# Antibody swaps against ribosomal silencing factor RsfS

The target, RsfS from Pasteurellaceae: MRERNVEQNLVEFLTKTLDDLKAQDILAIDVKGKSSITDTMILATGTSSRHVASTAERLITEAKQAGFEVFGDEGKAVADWIVVDFGQAIVHLLQSDSREMYQLEKLWA

The starting Fv, numbered sequentially along each chain (H: heavy, L: light; target residues have no prefix): VH: EVTLKESGPALVKPTQTLTLTCTFSGFSLASYRVMVGWIRQPPGKALEWLANIVHEVFKGYNPSLKNRLTISKDTSKNQVVLTMTNMDPVDTATYYCARVDARDGLVWGQGTMVTVSS VL: DIQMTQSPSSLSASVGDRVTITCLASEDINNKLAWYQQKPGKAPKLLIYAADNLGSGVPSRFSGSGSGTDYTLTISSLQPEDFATYYCQQYDDLPFTFGGGTKVEIK

All structures and binding effects here are computed predictions, not measurements.

## H:Tyr32→Lys / H:Arg33→Val / L:Asp92→Ser

What happens when CDR-H1 gives up a ring and moves its positive charge, while CDR-L3 loses an acid? Computed binding goes down. H:Tyr32 rests against Ile37, Val83 and Ile90, whereas lysine reaches only Glu74. H:Val33 still meets Trp81 but cannot replace arginine's salt bridge to Asp80. Either loss could matter.

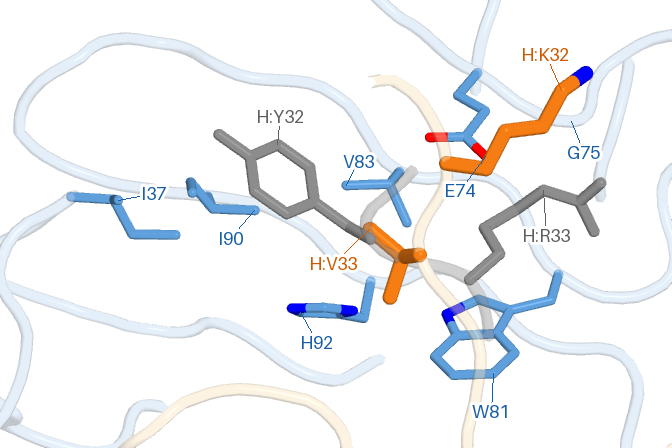
H:Arg33→Val and H:Tyr32→Lys, with old side chains gray, new ones orange, and target residues, including Glu74, Trp81 and Val83, blue. Each close-up shows one of several predicted models, with close polar atoms joined by dashes; the description keeps to bonds found in a majority of the models.

## H:Glu56→Asp

Does shortening a CDR-H2 acid by one carbon matter? Predicted affinity is higher, and this mutant becomes the best design so far. Aspartate keeps the hydrogen bonds to Ser35 and Ser36, while new ones link H:Tyr32 to Asp85 and H:His55 to His92. The shorter side chain may let neighbouring residues settle closer.

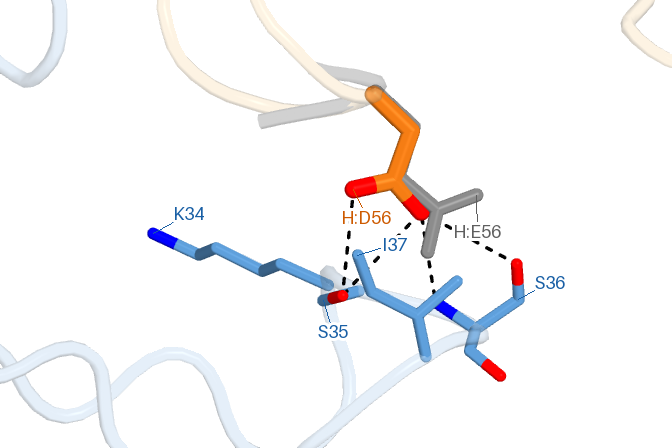
H:Glu56→Asp beside Ser35 and Ser36.

## H:Asn52→Arg / H:Gly60→Ile / L:Leu94→Phe

How do larger residues fare in CDR-H2 and CDR-L3? The mutant underperforms badly in silico. All three original residues lie by Leu107, and L:Leu94 also contacts Gln103 and Lys106. Crowding is plausible, but no reliable bound structure emerges to confirm it.

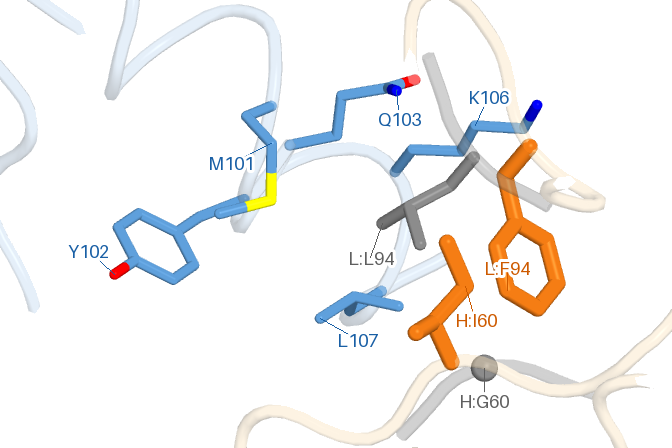
L:Leu94→Phe and H:Gly60→Ile overlaid on the earlier pose, near Gln103 and Leu107.

## H:Val57→Asp / H:Arg103→Ser / L:Leu94→Ala

What about an acid in CDR-H2, with smaller residues in both third loops? Computed binding drops sharply, and the antibody shifts. H:Val57's packing against Lys34, Ser35 and Trp108 gives way to a hydrogen bond with Ser36. H:Ser103 lets go of Val78, and L:Ala94 makes no lasting contact. One polar bond probably cannot repay so much lost packing.

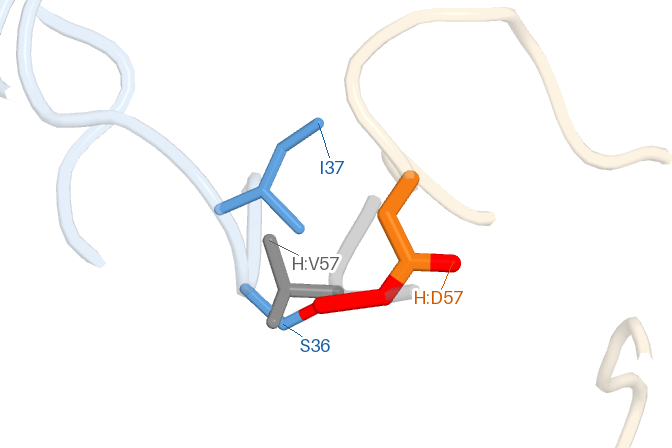
H:Val57→Asp near Ser36 and Ile37, with the old binder overlaid on the new pose.

## H:Val100→Lys

How does a long, charged side chain do in CDR-H3? This mutant is expected to be a weaker binder. Lysine keeps valine's contact with Met101 and adds Tyr102, but H:Ala102 stops packing against that tyrosine and H:Arg33 loses its hydrogen bond to Trp81. Lysine may disturb its neighbours, or pay for shedding water on a hydrophobic patch.

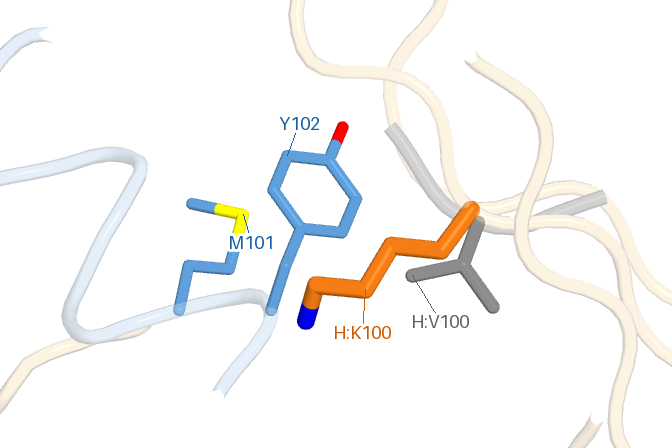
H:Val100→Lys beside Met101 and Tyr102.

## H:Asn52→Pro / L:Lys32→Ser / L:Phe96→Tyr

What comes of a CDR-H2 proline and two light-chain hydroxyls? Predicted affinity is lower. Proline leans on Leu107, and L:Tyr96 trades packing against Met101 for a hydrogen bond to its backbone. In CDR-L1, serine forfeits lysine's contacts with Asp97 and salt bridge to Glu100, a plausible cost, though untested alone.

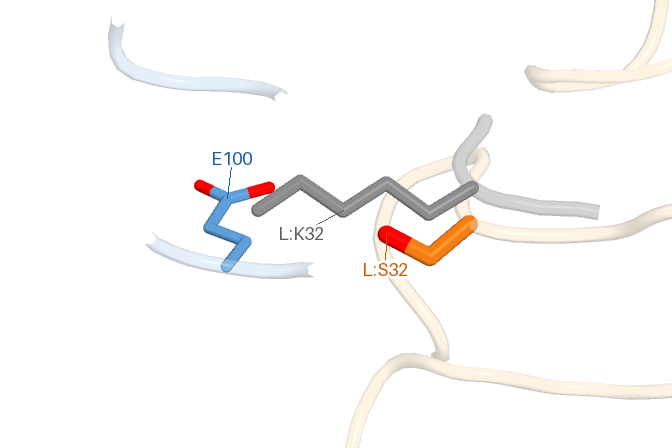
L:Lys32→Ser near Glu100, with the old binder overlaid on the new pose.

## H:His55→Leu / H:Asp104→Glu / H:Gly105→Leu

Suppose the heavy chain takes two leucines and a longer acid? Computed binding goes up, and all three swaps carry forward. In CDR-H2, H:Leu55 leaves His92 but stays against Ile37 and Met41, whose hydrophobic side chains may suit it. In CDR-H3, H:Leu105 only grazes Met101, and H:Glu104 has no stable partner. The contacts do not single out a cause.

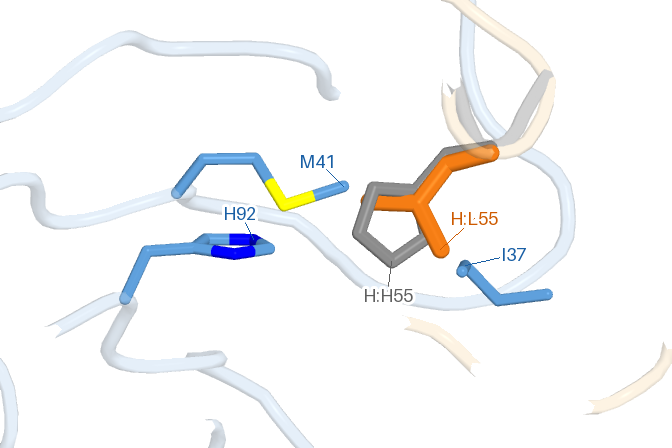
H:His55→Leu with Ile37, Met41 and His92.

## L:Leu94→Met

Does CDR-L3 distinguish leucine from methionine? Predicted affinity is far lower. Methionine retains Leu107 but loses the packing against Gln103 and the backbone hydrogen bond to Lys106. L:Tyr91 also releases Met101, and L:Lys32 loses its Glu100 salt bridge. Leucine's particular shape seems to help seat the light chain.

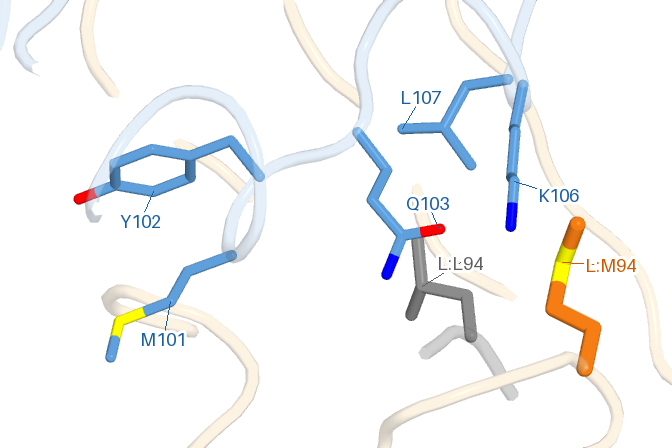
L:Leu94→Met among Gln103, Lys106 and Leu107.

## H:Ser31→Tyr / H:Phe58→Gly / L:Leu94→Thr

What if CDR-H1 gains a ring, CDR-H2 loses one, and CDR-L3 takes threonine? Computed binding falls steeply, leaving no trustworthy pose. Glycine cannot fill H:Phe58's place among Met41, Leu104, Leu107 and Trp108. Still, H:Ser31, which hydrogen-bonds to Glu74, and the sensitive L:Leu94 change too, so the blame remains open.

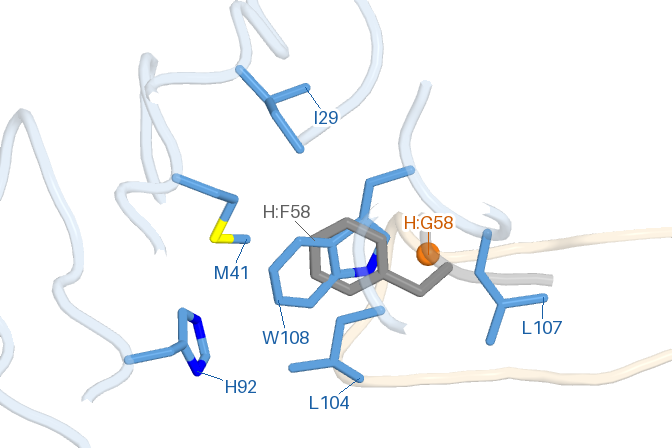
H:Phe58→Gly with Met41, Leu104, Leu107 and Trp108.

## L:Asp92→Leu

What does exchanging a CDR-L3 acid for a hydrophobic residue do? Predicted affinity is about the same, and the swap is not kept. This position hydrogen-bonds to Gln103 through its backbone, as it does with serine, which probably explains the tolerance.

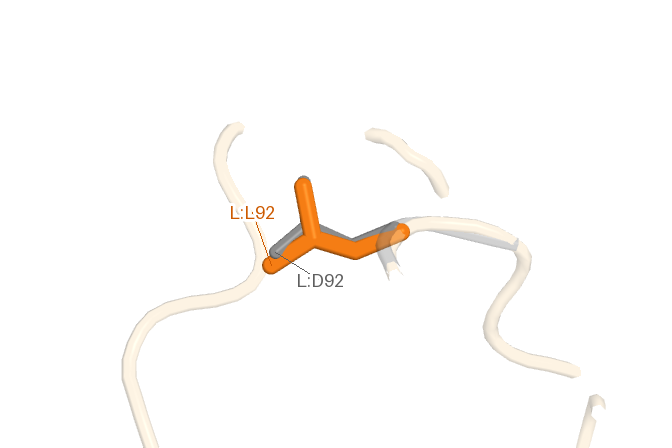
L:Asp92→Leu, with no target residue near enough to draw.

## H:Arg33→Val / H:Met35→Thr / H:Asp101→Arg

How do two smaller CDR-H1 residues combine with a CDR-H3 arginine? The result is expected to be a much weaker binder. Gone are the arginine that pairs with Asp80 and the methionine that meets Tyr102, while the new arginine replaces a residue skimming Met101 and Tyr102. The complex is too uncertain to separate these effects.

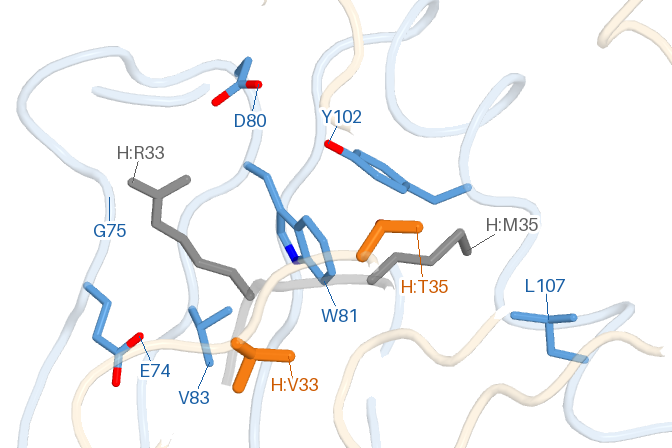
H:Arg33→Val and H:Met35→Thr overlaid on the earlier pose, with Asp80, Trp81 and Tyr102.

## H:Leu55→Ile / H:Gly60→Pro / L:Lys32→Asn

And isoleucine and proline in CDR-H2, with asparagine in CDR-L1? In silico, this mutant greatly underperforms the best design so far. Asparagine cannot form L:Lys32's salt bridges to Asp97 and Glu100, and the other swaps may distort the loop facing Ile37, Met41 and Leu107. Without a dependable structure, both explanations are guesses.

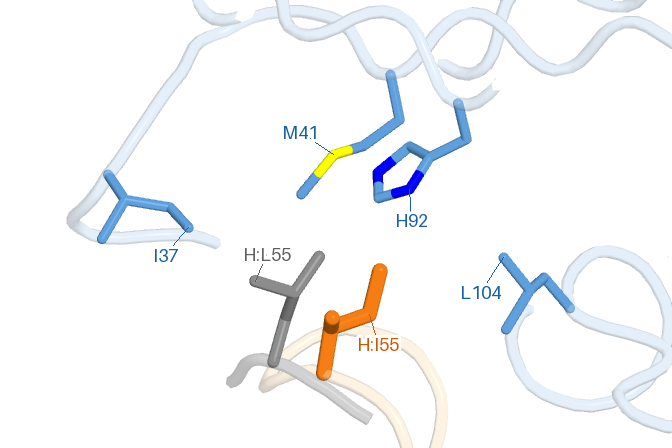
H:Leu55→Ile overlaid on the earlier pose, beside Ile37 and Met41.

## H:Val57→Thr

Does turning one CDR-H2 methyl into a hydroxyl register? Computed binding goes down. Threonine hydrogen-bonds to Ser35 and touches Val31 and Met41, but leaves Lys34 and Trp108. Together with the earlier aspartate mutant, this suggests a preference for a nonpolar side chain here.

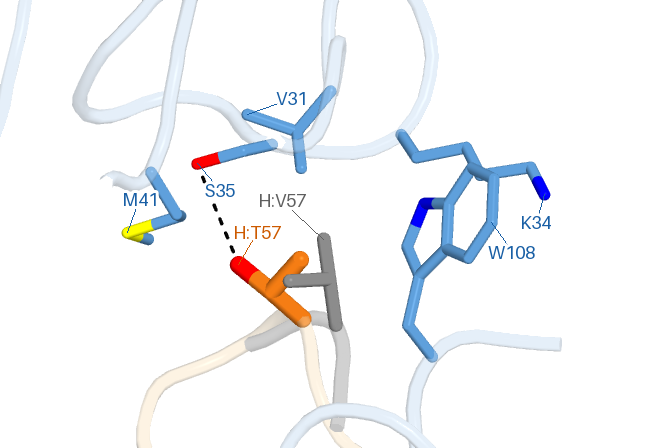
H:Val57→Thr with Val31, Ser35 and Trp108.

## H:Tyr32→Leu / L:Asp92→Arg / L:Phe96→Trp

What follows from leucine in CDR-H1, plus a reversed charge and larger ring in CDR-L3? The mutant outperforms in silico and becomes the best design so far. H:Leu32 gives up Ile90 and the hydrogen bond to Asp85, yet nestles against Glu74, Val83 and Asp85. L:Trp96 presses on Met101, which phenylalanine now only brushes, and L:Arg92 keeps the backbone bond to Gln103. Fuller packing at Met101 may help, but no swap is isolated.

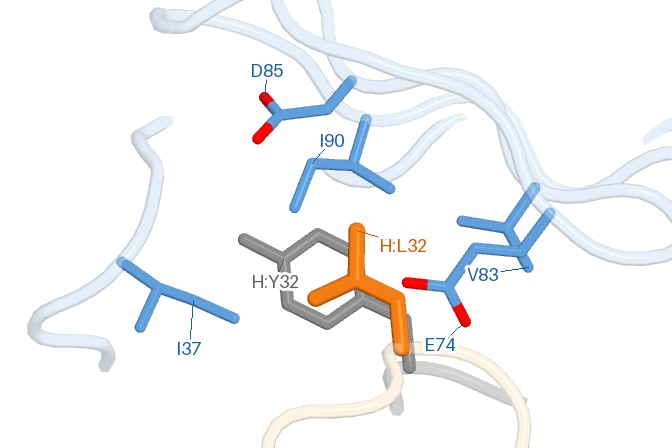
H:Tyr32→Leu with Glu74, Val83 and Asp85.

## L:Asp93→Thr

What if the adjacent CDR-L3 acid becomes neutral? Computed binding hardly moves, so aspartate stays. Threonine loses the salt bridge to Lys106 and only skims that residue and Gln103. The charge pair may be worth little, as is common where water competes.

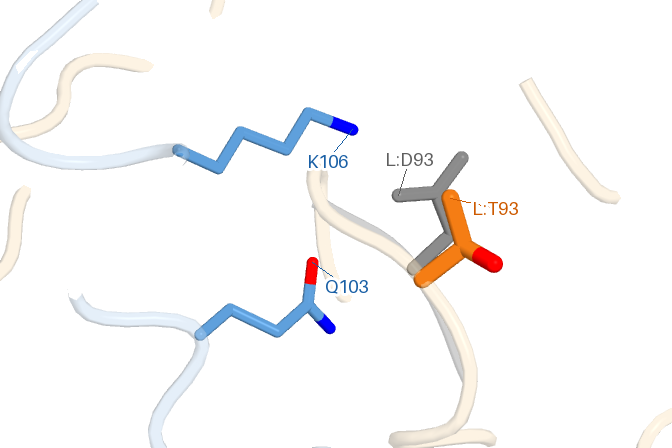
L:Asp93→Thr near Gln103 and Lys106.

## H:Arg33→Gln / H:Leu55→Trp / L:Trp96→Leu

What happens when leucine and tryptophan trade places and CDR-H1 takes glutamine? Predicted affinity is much lower, with no convincing docked arrangement. Glutamine lacks the charge to pair with Asp80, tryptophan may crowd Ile37 and Met41, and leucine may cover less of Met101.

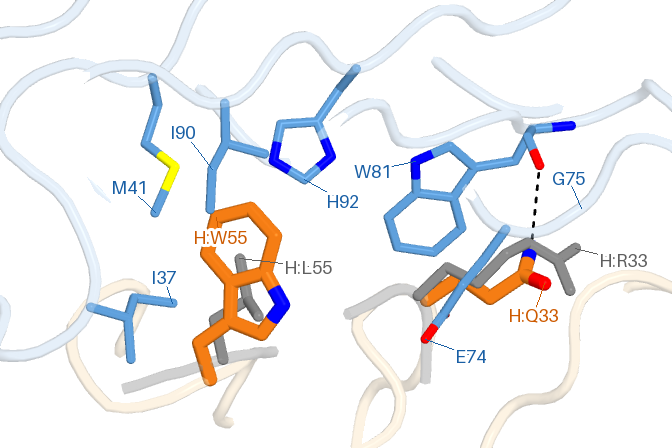
H:Arg33→Gln and H:Leu55→Trp with Ile37, Met41 and Trp81.

## The overall best design

The best design carries H:Tyr32→Leu / H:His55→Leu / H:Glu56→Asp / H:Asp104→Glu / H:Gly105→Leu / L:Asp92→Arg / L:Phe96→Trp and is expected to be a far stronger binder than the start.

Its sequence: VH: EVTLKESGPALVKPTQTLTLTCTFSGFSLASLRVMVGWIRQPPGKALEWLANIVLDVFKGYNPSLKNRLTISKDTSKNQVVLTMTNMDPVDTATYYCARVDARELLVWGQGTMVTVSS VL: DIQMTQSPSSLSASVGDRVTITCLASEDINNKLAWYQQKPGKAPKLLIYAADNLGSGVPSRFSGSGSGTDYTLTISSLQPEDFATYYCQQYRDLPWTFGGGTKVEIK

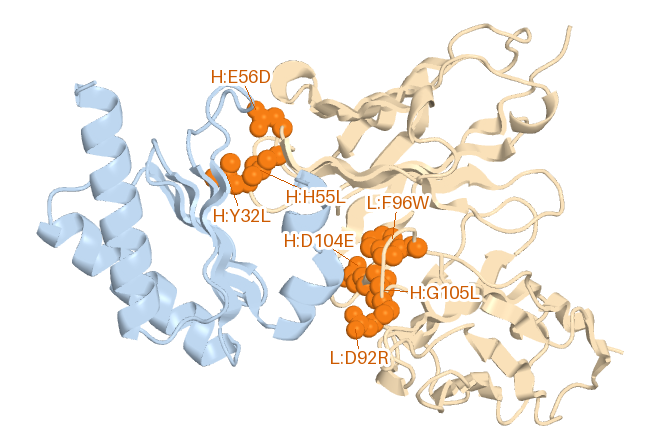
The whole final complex, with RsfS pale blue, the binder pale orange, and side chains that differ from the start as orange spheres.

So what does RsfS want from a binder? The predictions favor a hydrophobic CDR-H2, with H:Leu55, H:Val57 and H:Phe58 covering the patch around Ile37, Met41 and Trp108, and the short acid H:Asp56 bonding to Ser35 and Ser36. They also favor leucine at L:94, against Gln103. Evidence from combined swaps supports positive charges at H:33, facing Asp80, and L:32, facing Asp97 and Glu100, along with H:Leu32 on Val83 and L:Trp96 on Met101.

Positions L:92 and L:93 look tolerant. The predictions argue against polar residues at H:57, lysine at H:100 and even a conservative replacement of L:Leu94, and, less directly, against removing H:Phe58, H:Arg33 or L:Lys32.